Scientist: The target is a DUF3303 domain-containing protein from unclassified Caldilineaceae: MMLYKLIITFDARDGEAGAGQRFFAQNIAPLVQGHGRVYVGEIWWTMWGEIPQFLGGIIAEGSADALRELVRTDRWQKLWEEFKSLVDNLSLRLVQEEV

The starting nanobody, numbered sequentially, is: QVQLQESGGGLVQPGGSLRLSCAASGLSIKDNAMSWYRQAPGKERELVATTSSVRPEPQYADSVKGRFTISRDNAKNTVSLQMNSLKPEDTAVYYCNLIRLYRGRLENYWGQGTQVTVSS

Backbone model:
């Protein structure tokens, strides 16, 4: 089975270590849950080592189409711009994994 | 045990109004995202509205902007959805949802749903 994943990474800004996590949990996750055929996957926070500090996944099974549709929505675009204003080095990549 | 209980669904004519309510128990809504989703027969579940503790303004699906208002009452531990100018395409089961970030994990809680039917 092929999994497709949007991988979100970012680093916390000085003085507000939790803002990115809260934004993901409270704004991105609800949008993902309502999109259909996608779901929030694993979430990682780096305890030590090199950046990125946060890694979070959004998963689709069998096809990446739903992930591509999600990131093209106006709601995603607006939230993404706001997310950029809260964190450093915000990045998005699409990857695949055979399981 | 965390529970979400919806109420306020029913049958209404086009142009009418309904107010949905969701009472949470076992967990405070104060620092968590509260959302309403809906699912019509044969369609995927869609996000209707979200209120979060980290943004001042709620977010709405484009199809309900200007007609629906989400609000929360932290003291009563409830979230509500005022639905005005209802249309047949608003017919769906409406679900209350709570997302909590706890110790690096997302905890996700759902109510059982309340039916809203808009029909003449």
């Amino acid at each position: 089975m092929m999994l497709y994943k949007l991988i979100i990474t970012f680093d916390a800004r000085d003085g507000e270590a939790g803002a990115g996590q809260r934004f993901f949990a409270q704004n991105i996750a609800p949008l993902v849950q309502g999109h259909g055929r996608v779901y929030v996957g694993e979430i990682w926070w780096t305890m030590w080592g090199e950046i990125p500090q946060f890694l979070g996944g959004i998963i689709a099974e069998g096809s990446a189409d739903a992930l591509r549709e999600l990131v093209r929505t106006d709601r995603w675009q607006k939230l993404w711009e706001e997310f950029k204003s809260l964190v450093d080095n915000l990045s998005l990549r699409l990857v695949q994994e055979e399981v | 045990q965390v529970q979400l209980q919806e109420s306020g669904g029913g049958l209404v004519q086009p142009g009418g109004s309904l107010r949905l309510s969701c009472a949470a128990s076992g967990l405070s809504i104060k620092d968590n995202a509260m959302s309403w989703y809906r699912q019509a027969p044969g369609k995927e579940r869609e996000l209707v509205a979200t209120t979060s503790s980290v943004r001042p303004e709620p977010q709405y699906a484009d199809s309900v902007k200007g007609r629906f208002t989400i609000s929360r009452d932290n003291a009563k531990n409830t979230v509500s959805l005022q639905m005005n100018s209802l249309k047949p395409e608003d017919t769906a089961v409406y679900y209350c949802n709570l997302i909590r970030l706890y110790r690096g994990r997302l905890e996700n809680y759902w109510g059982q749903g309340t039916q809203v039917t808009v029909s003449s």

Colleague: All structures and binding outcomes here are computer predictions, not measurements.

Scientist: The first round edits the binder from R to W at position 55 in CDR2, and I to H at 99 in CDR3. What happens?

Colleague: R55 touches target N27 and forms a salt bridge with E82, while I99 lies against target A29, P30 and Q33. The pair is predicted to be harmless, and the start remains our reference. W55 hydrogen-bonds to target E82 and H99 keeps the same partners, which may explain the tolerance.

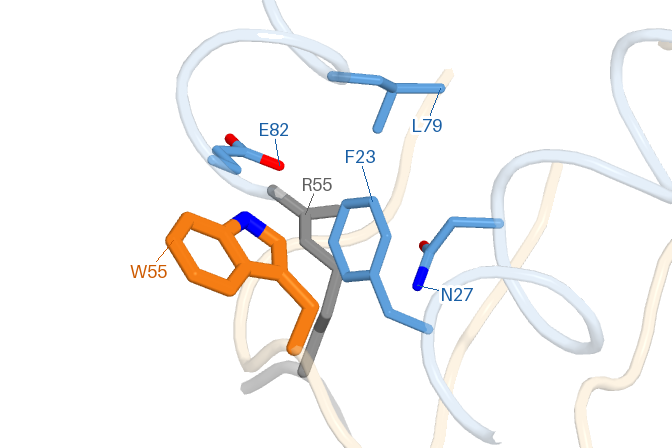
R to W at position 55, with the old side chain gray, the new one orange, and target F23, N27, L79 and E82 blue. In every panel, a dashed line is a polar contact in that particular model; the description keeps to bonds found in a majority of the models.

Scientist: What about K to E at position 30 in CDR1 and E to T at 57 in CDR2? Neither has a lasting target contact.

Colleague: Predicted binding is about the same, so the reference stays. The replacements don't engage the target either.

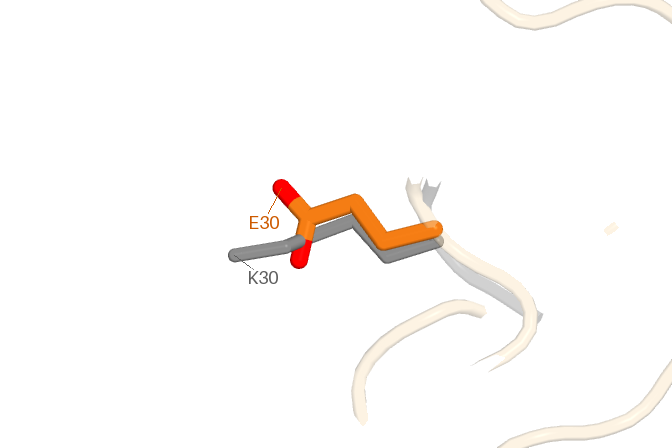
K to E at position 30, with no target residue near enough to draw.

Scientist: And D to Y at position 31 with N to Y at 97? D31 makes a backbone hydrogen bond with target Q26, and N97 in CDR3 bonds to target Q33.

Colleague: Predicted binding is far weaker, with no reliable placement of the binder. Tyrosine may be too bulky at either site.

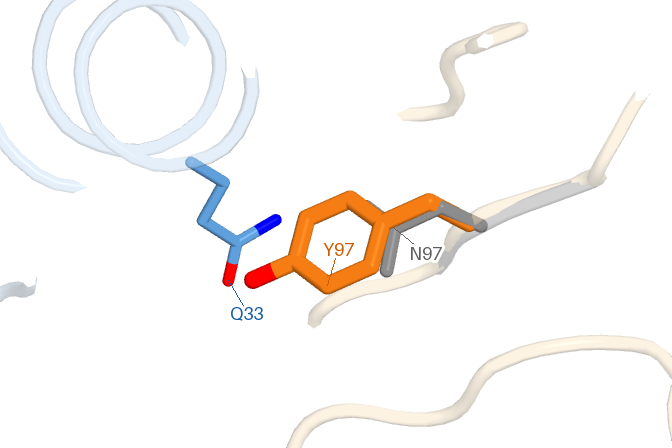
N to Y at position 97, overlaid on the reference pose beside target Q33.

Scientist: Next come S to V at position 35, N to H at 97, L to H at 101 and N to S at 108. S35 grazes target P30, L101 meets target Q21 and A25, and both asparagines bond to target Q33.

Colleague: The modelled interface deteriorates sharply, leaving no dependable pose. Disturbing two partners of target Q33 is one plausible cause.

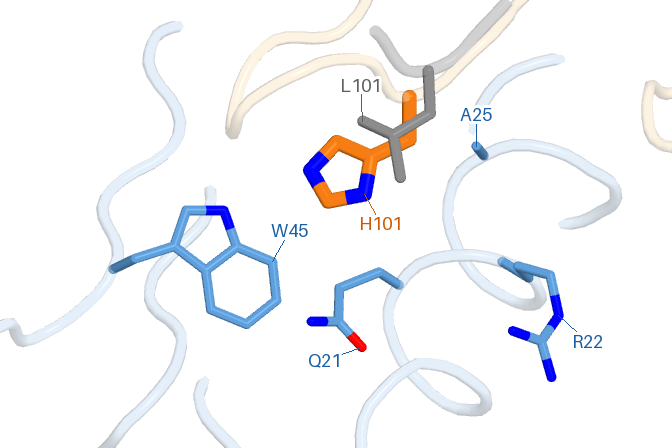
L to H at position 101, near target Q21, R22, A25 and W45.

Scientist: How about S to T at position 52 and G to I at 104? S52 brushes target Q26 and N27, and G104 brushes target I43.

Colleague: Predicted binding is stronger, and this becomes the reference. T52 rests against target Q26, while I104 just reaches target I43 and W45. Added nonpolar surface at either site could be responsible.

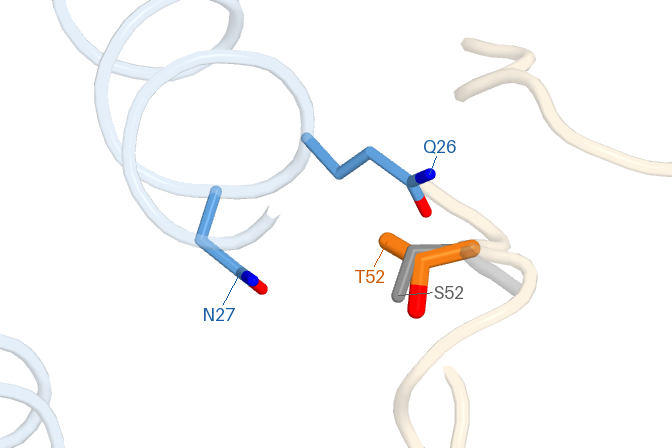
S to T at position 52, beside target Q26 and N27.

Scientist: Suppose both revert, T to S at position 52 and I to G at 104, alongside E to T at the noncontacting 57 and I to M at 99, which covers target A29 and P30?

Colleague: That is predicted to be harmful. S52 bonds to target Q26 and M99 adds target Q33, but G104 doesn't reach target W45. Undoing the previous gain may explain it, though methionine could contribute.

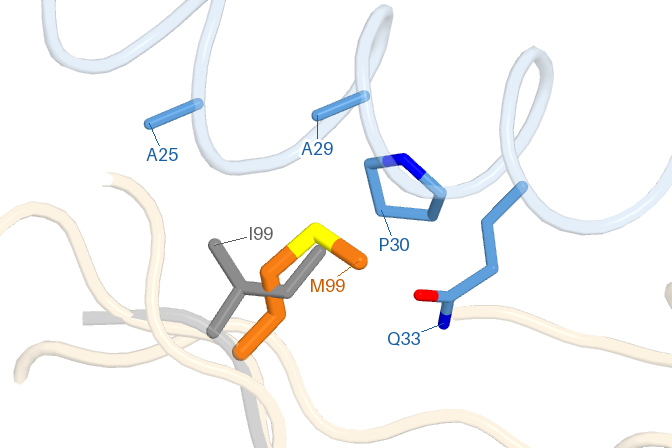
I to M at position 99, among target A25, A29, P30 and Q33.

Scientist: What of S to D at position 53 and N to F at 108? They hydrogen-bond to target Q26 and Q33, respectively.

Colleague: Together they are predicted to be harmless, and the reference stays. D53 loses contact, while F108 lies against target Q33 and V40, perhaps offsetting the lost bonds.

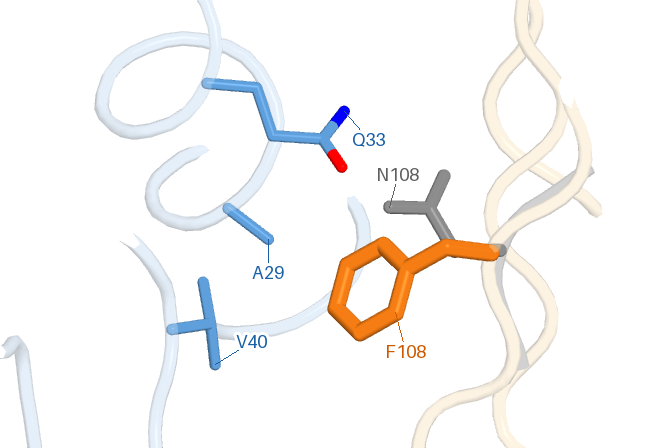
N to F at position 108, near target A29, Q33 and V40.

Scientist: This round has V to I at position 54 and R to T at 55. V54 leans on target R22 and Q26, and R55 pairs with target E82.

Colleague: The modelled interface improves, and both edits carry forward. I54 also reaches target F23, while T55 only skims target N27 and E82. Hydrophobic packing may outweigh the salt bridge, though neither edit is isolated.

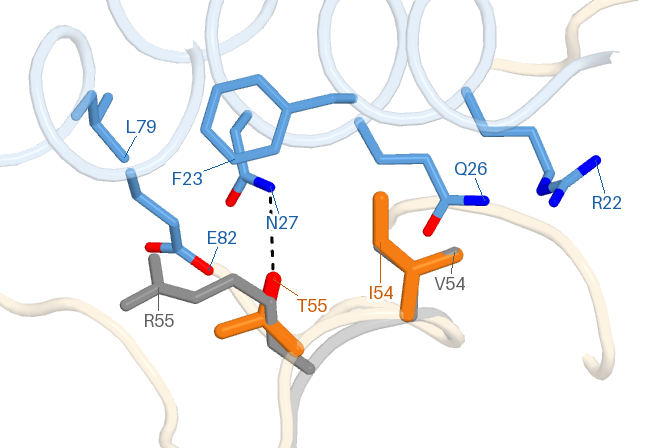
V to I at position 54 and R to T at 55, near target R22, F23, Q26 and E82.

Scientist: Now take N to Y at position 97, L to Q at 101, I to Y at 104 and N to H at 108. The asparagines bond to target Q33, L101 meets target Q21, R22 and A25, and I104 grazes target I43 and W45.

Colleague: The set is predicted to be very harmful, and no convincing pose emerges. Crowding near target Q33 and losing leucine's hydrophobic surface are both suspects.

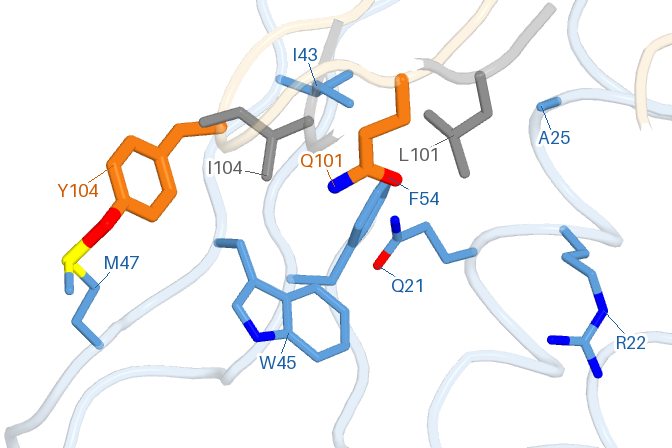
L to Q at position 101 and I to Y at 104, near target Q21, A25, I43 and W45.

Scientist: Within CDR2, what about T to S at position 52, S to L at 53, I to L at 54 and T to Q at 55? The first three contact target Q26, I54 also meets target R22 and F23, and T55 skims target N27 and E82.

Colleague: Predicted binding is weaker, although Q55 hydrogen-bonds to target N27 and E82. L54 keeps its partners, but L53 loses the bonds to target Q26, a possible cause.

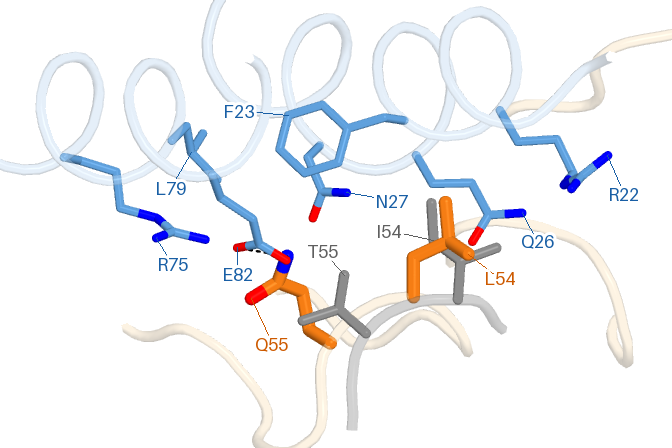
I to L at position 54 and T to Q at 55, near target F23, Q26, N27 and E82.

Scientist: And T to Q at position 52, against target Q26, with L to K at 106, against target A25 and I43?

Colleague: Predicted binding is much weaker, with no trustworthy pose. Lysine's charge probably suits that hydrophobic patch poorly, though glutamine may also crowd CDR2.

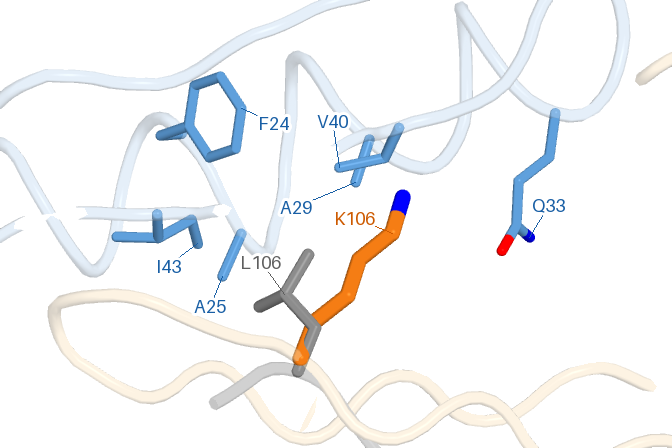
L to K at position 106, overlaid on the reference pose near target A25, V40 and I43.

Scientist: Next are T to W at position 50, T to H at 55, I to L at 99 and I to V at 104. T50 and I99 share target P30, T55 skims target N27 and E82, and I104 grazes target I43 and W45.

Colleague: The modelled interface deteriorates. H55 bonds to target E82, L99 keeps its partners and V104 meets target I43. W50 trades target P30 for R75, and binder L106 loses target I43; either shift might be costly.

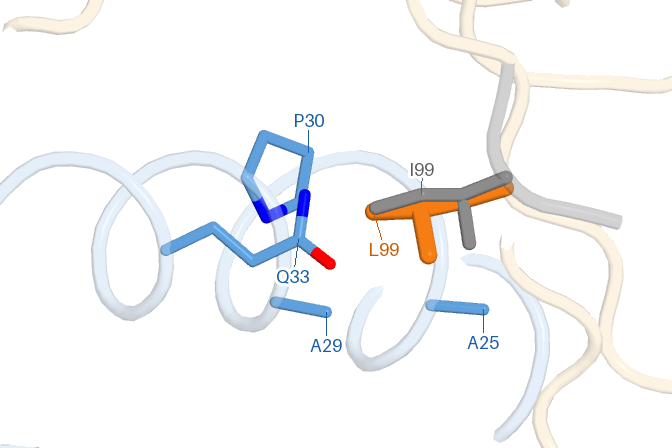
I to L at position 99, among target A25, A29, P30 and Q33.

Scientist: What about T to S at position 52 and S to M at 53, both contacting target Q26?

Colleague: The pair is predicted to be harmful. S52 makes only slight contact and M53 keeps just the backbone bond, suggesting a looser hold on target Q26.

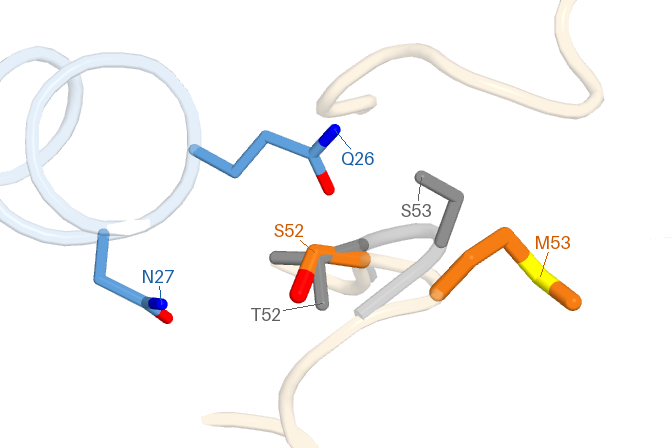
T to S at position 52 and S to M at 53, beside target Q26 and N27.

Scientist: And I to S at position 54 with I to M at 99? I54 covers target R22, F23 and Q26, and I99 covers target A29, P30 and Q33.

Colleague: Predicted binding is far weaker. M99 keeps those partners, while S54 bonds to target Q26 and N27 but leaves R22 and F23. Polar bonds apparently cannot replace that packing, though methionine may share the blame.

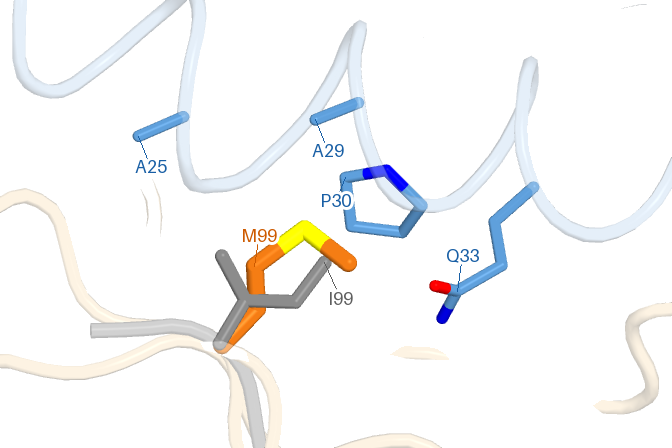
I to M at position 99, beside target A25, A29, P30 and Q33.

Scientist: This round brings A to G at position 33, T to S at 52, P to T at 56 and R to G at 103. The first two rest on target Q26, and the others lack stable contacts.

Colleague: The set is predicted to be helpful and becomes the reference. G33 gains a backbone bond with target Q26, S52 bonds to target Q26 and N27, and binder I54 reaches target A19. Serine at 52 also appears in losing variants, so its value may depend on neighbouring edits letting the loops settle differently.

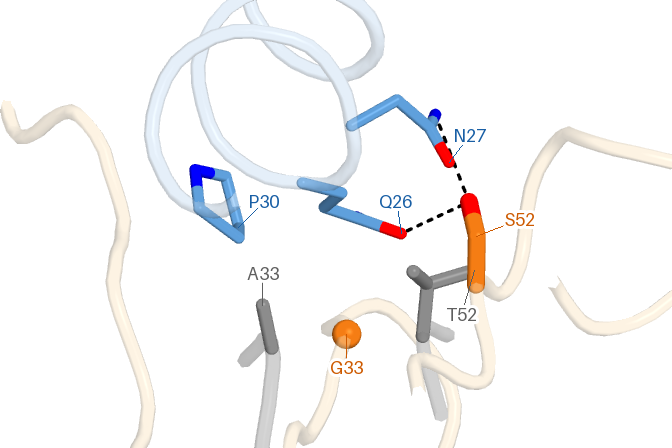
T to S at position 52 and A to G at 33, near target Q26, N27 and P30.

Scientist: How about I to L at position 54 and N to L at 108? I54 sits among target A19, R22, F23 and L86, and N108 bonds to target Q33.

Colleague: The modelled interface deteriorates. L54 loses target A19 and L86, L108 only grazes target Q33, and binder S53 loses its bonds to target Q26. Side-chain shape may matter at 54.

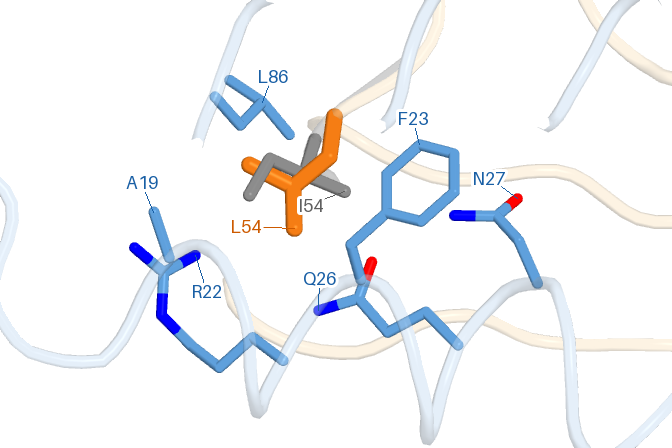
I to L at position 54, among target A19, R22, F23 and L86.

Scientist: What of T to A at position 55, against target F23 and E82, with N to K at 97, bonded to target Q33?

Colleague: That is predicted to be very harmful. A55 makes only slight contact. K97 still bonds to target Q33, but framework Y37 of the binder loses its hold there, suggesting lysine disrupts the arrangement.

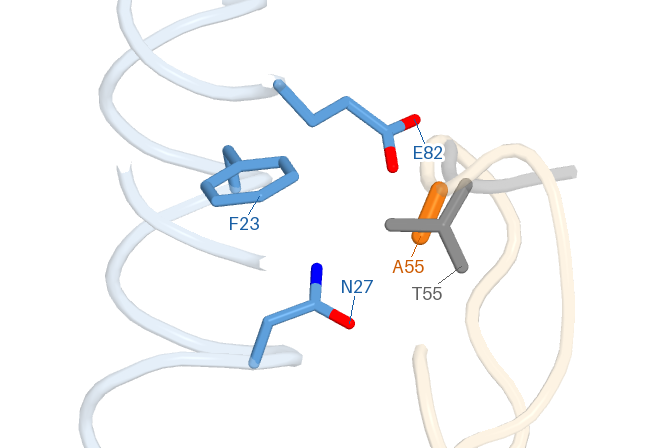
T to A at position 55, near target F23, N27 and E82.

Scientist: And I to M at position 54, among target A19, R22, F23 and L86, with N to H at 97, beside target Q33?

Colleague: The modelled interface deteriorates greatly. M54 exchanges target L86 for Q26, and neither H97 nor binder Y37 bonds to target Q33. Every larger residue tried at 97 accompanies a large predicted loss, suggesting limited room, though none comes alone.

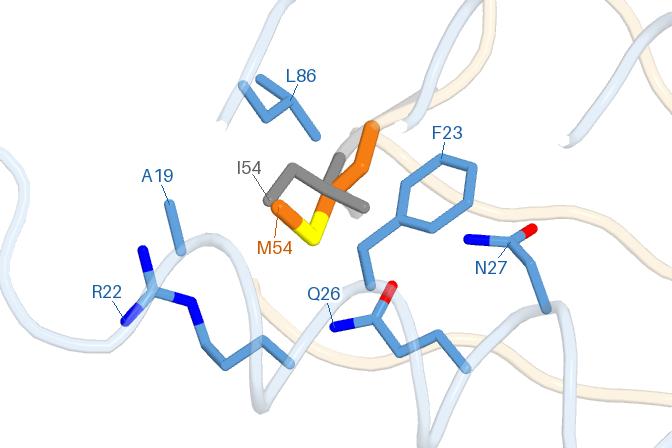
I to M at position 54, among target A19, R22, F23, Q26 and L86.

Scientist: What about I to S at position 99 and L to K at 106? I99 covers target A25, A29 and P30, and L106 covers target V40 and I43.

Colleague: Predicted binding is far weaker. The binder sits differently and neither new residue holds a contact, probably because polar side chains replace two hydrophobic anchors.

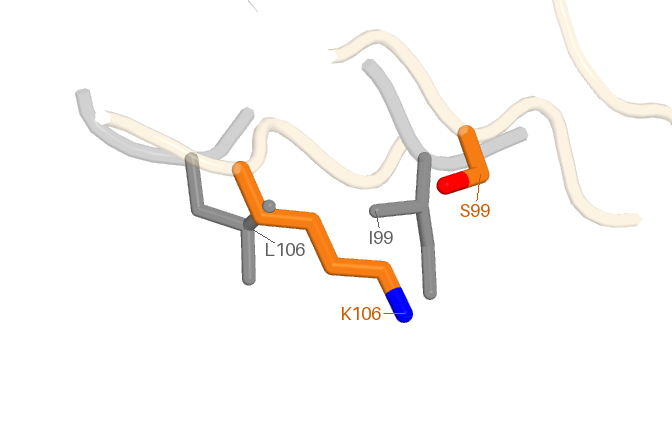
I to S at position 99 and L to K at 106, with the old binder overlaid on the new pose and no target residue near enough to draw.

Scientist: Which design is best overall?

Colleague: The one from round fifteen, with far stronger predicted binding than the start. It carries G33, I54, T55, T56, G103 and I104, with serine restored at 52: QVQLQESGGGLVQPGGSLRLSCAASGLSIKDNGMSWYRQAPGKERELVATTSSITTEPQYADSVKGRFTISRDNAKNTVSLQMNSLKPEDTAVYYCNLIRLYGIRLENYWGQGTQVTVSS

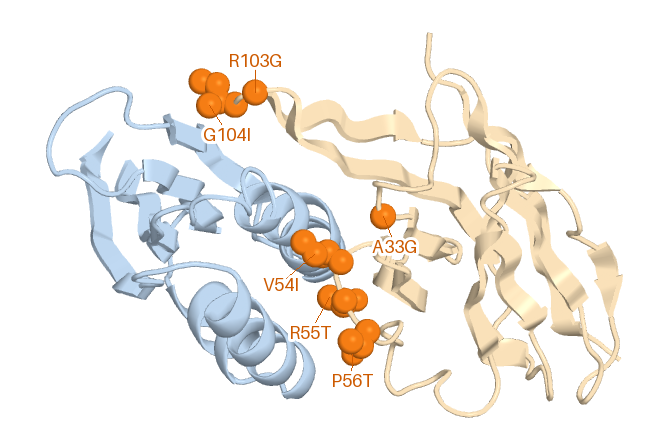
The final complex, with the target pale blue, the binder pale orange and side chains differing from the start as orange spheres.

Scientist: So what does this target want from a binder?

Colleague: The predictions favor compact hydrogen-bonding partners around two target glutamines. Binder D31, G33, S52 and S53 engage Q26, partly through backbone bonds, while binder N97 and N108 join Y37 at Q33. They also favor branched hydrophobic side chains: I54 against target F23 and L86, I99 over the target helix at A25, A29 and P30, and L101, I104 and L106 around target strand residue I43. Position 55 seems not to need a salt bridge, and 108 can accommodate phenylalanine.

Because the edits come in groups, individual preferences remain inferences. The predictions argue against enlarging 97, putting lysine at 106, placing bulky hydrophobic residues at 53, or trading isoleucine for serine at 54 or 99.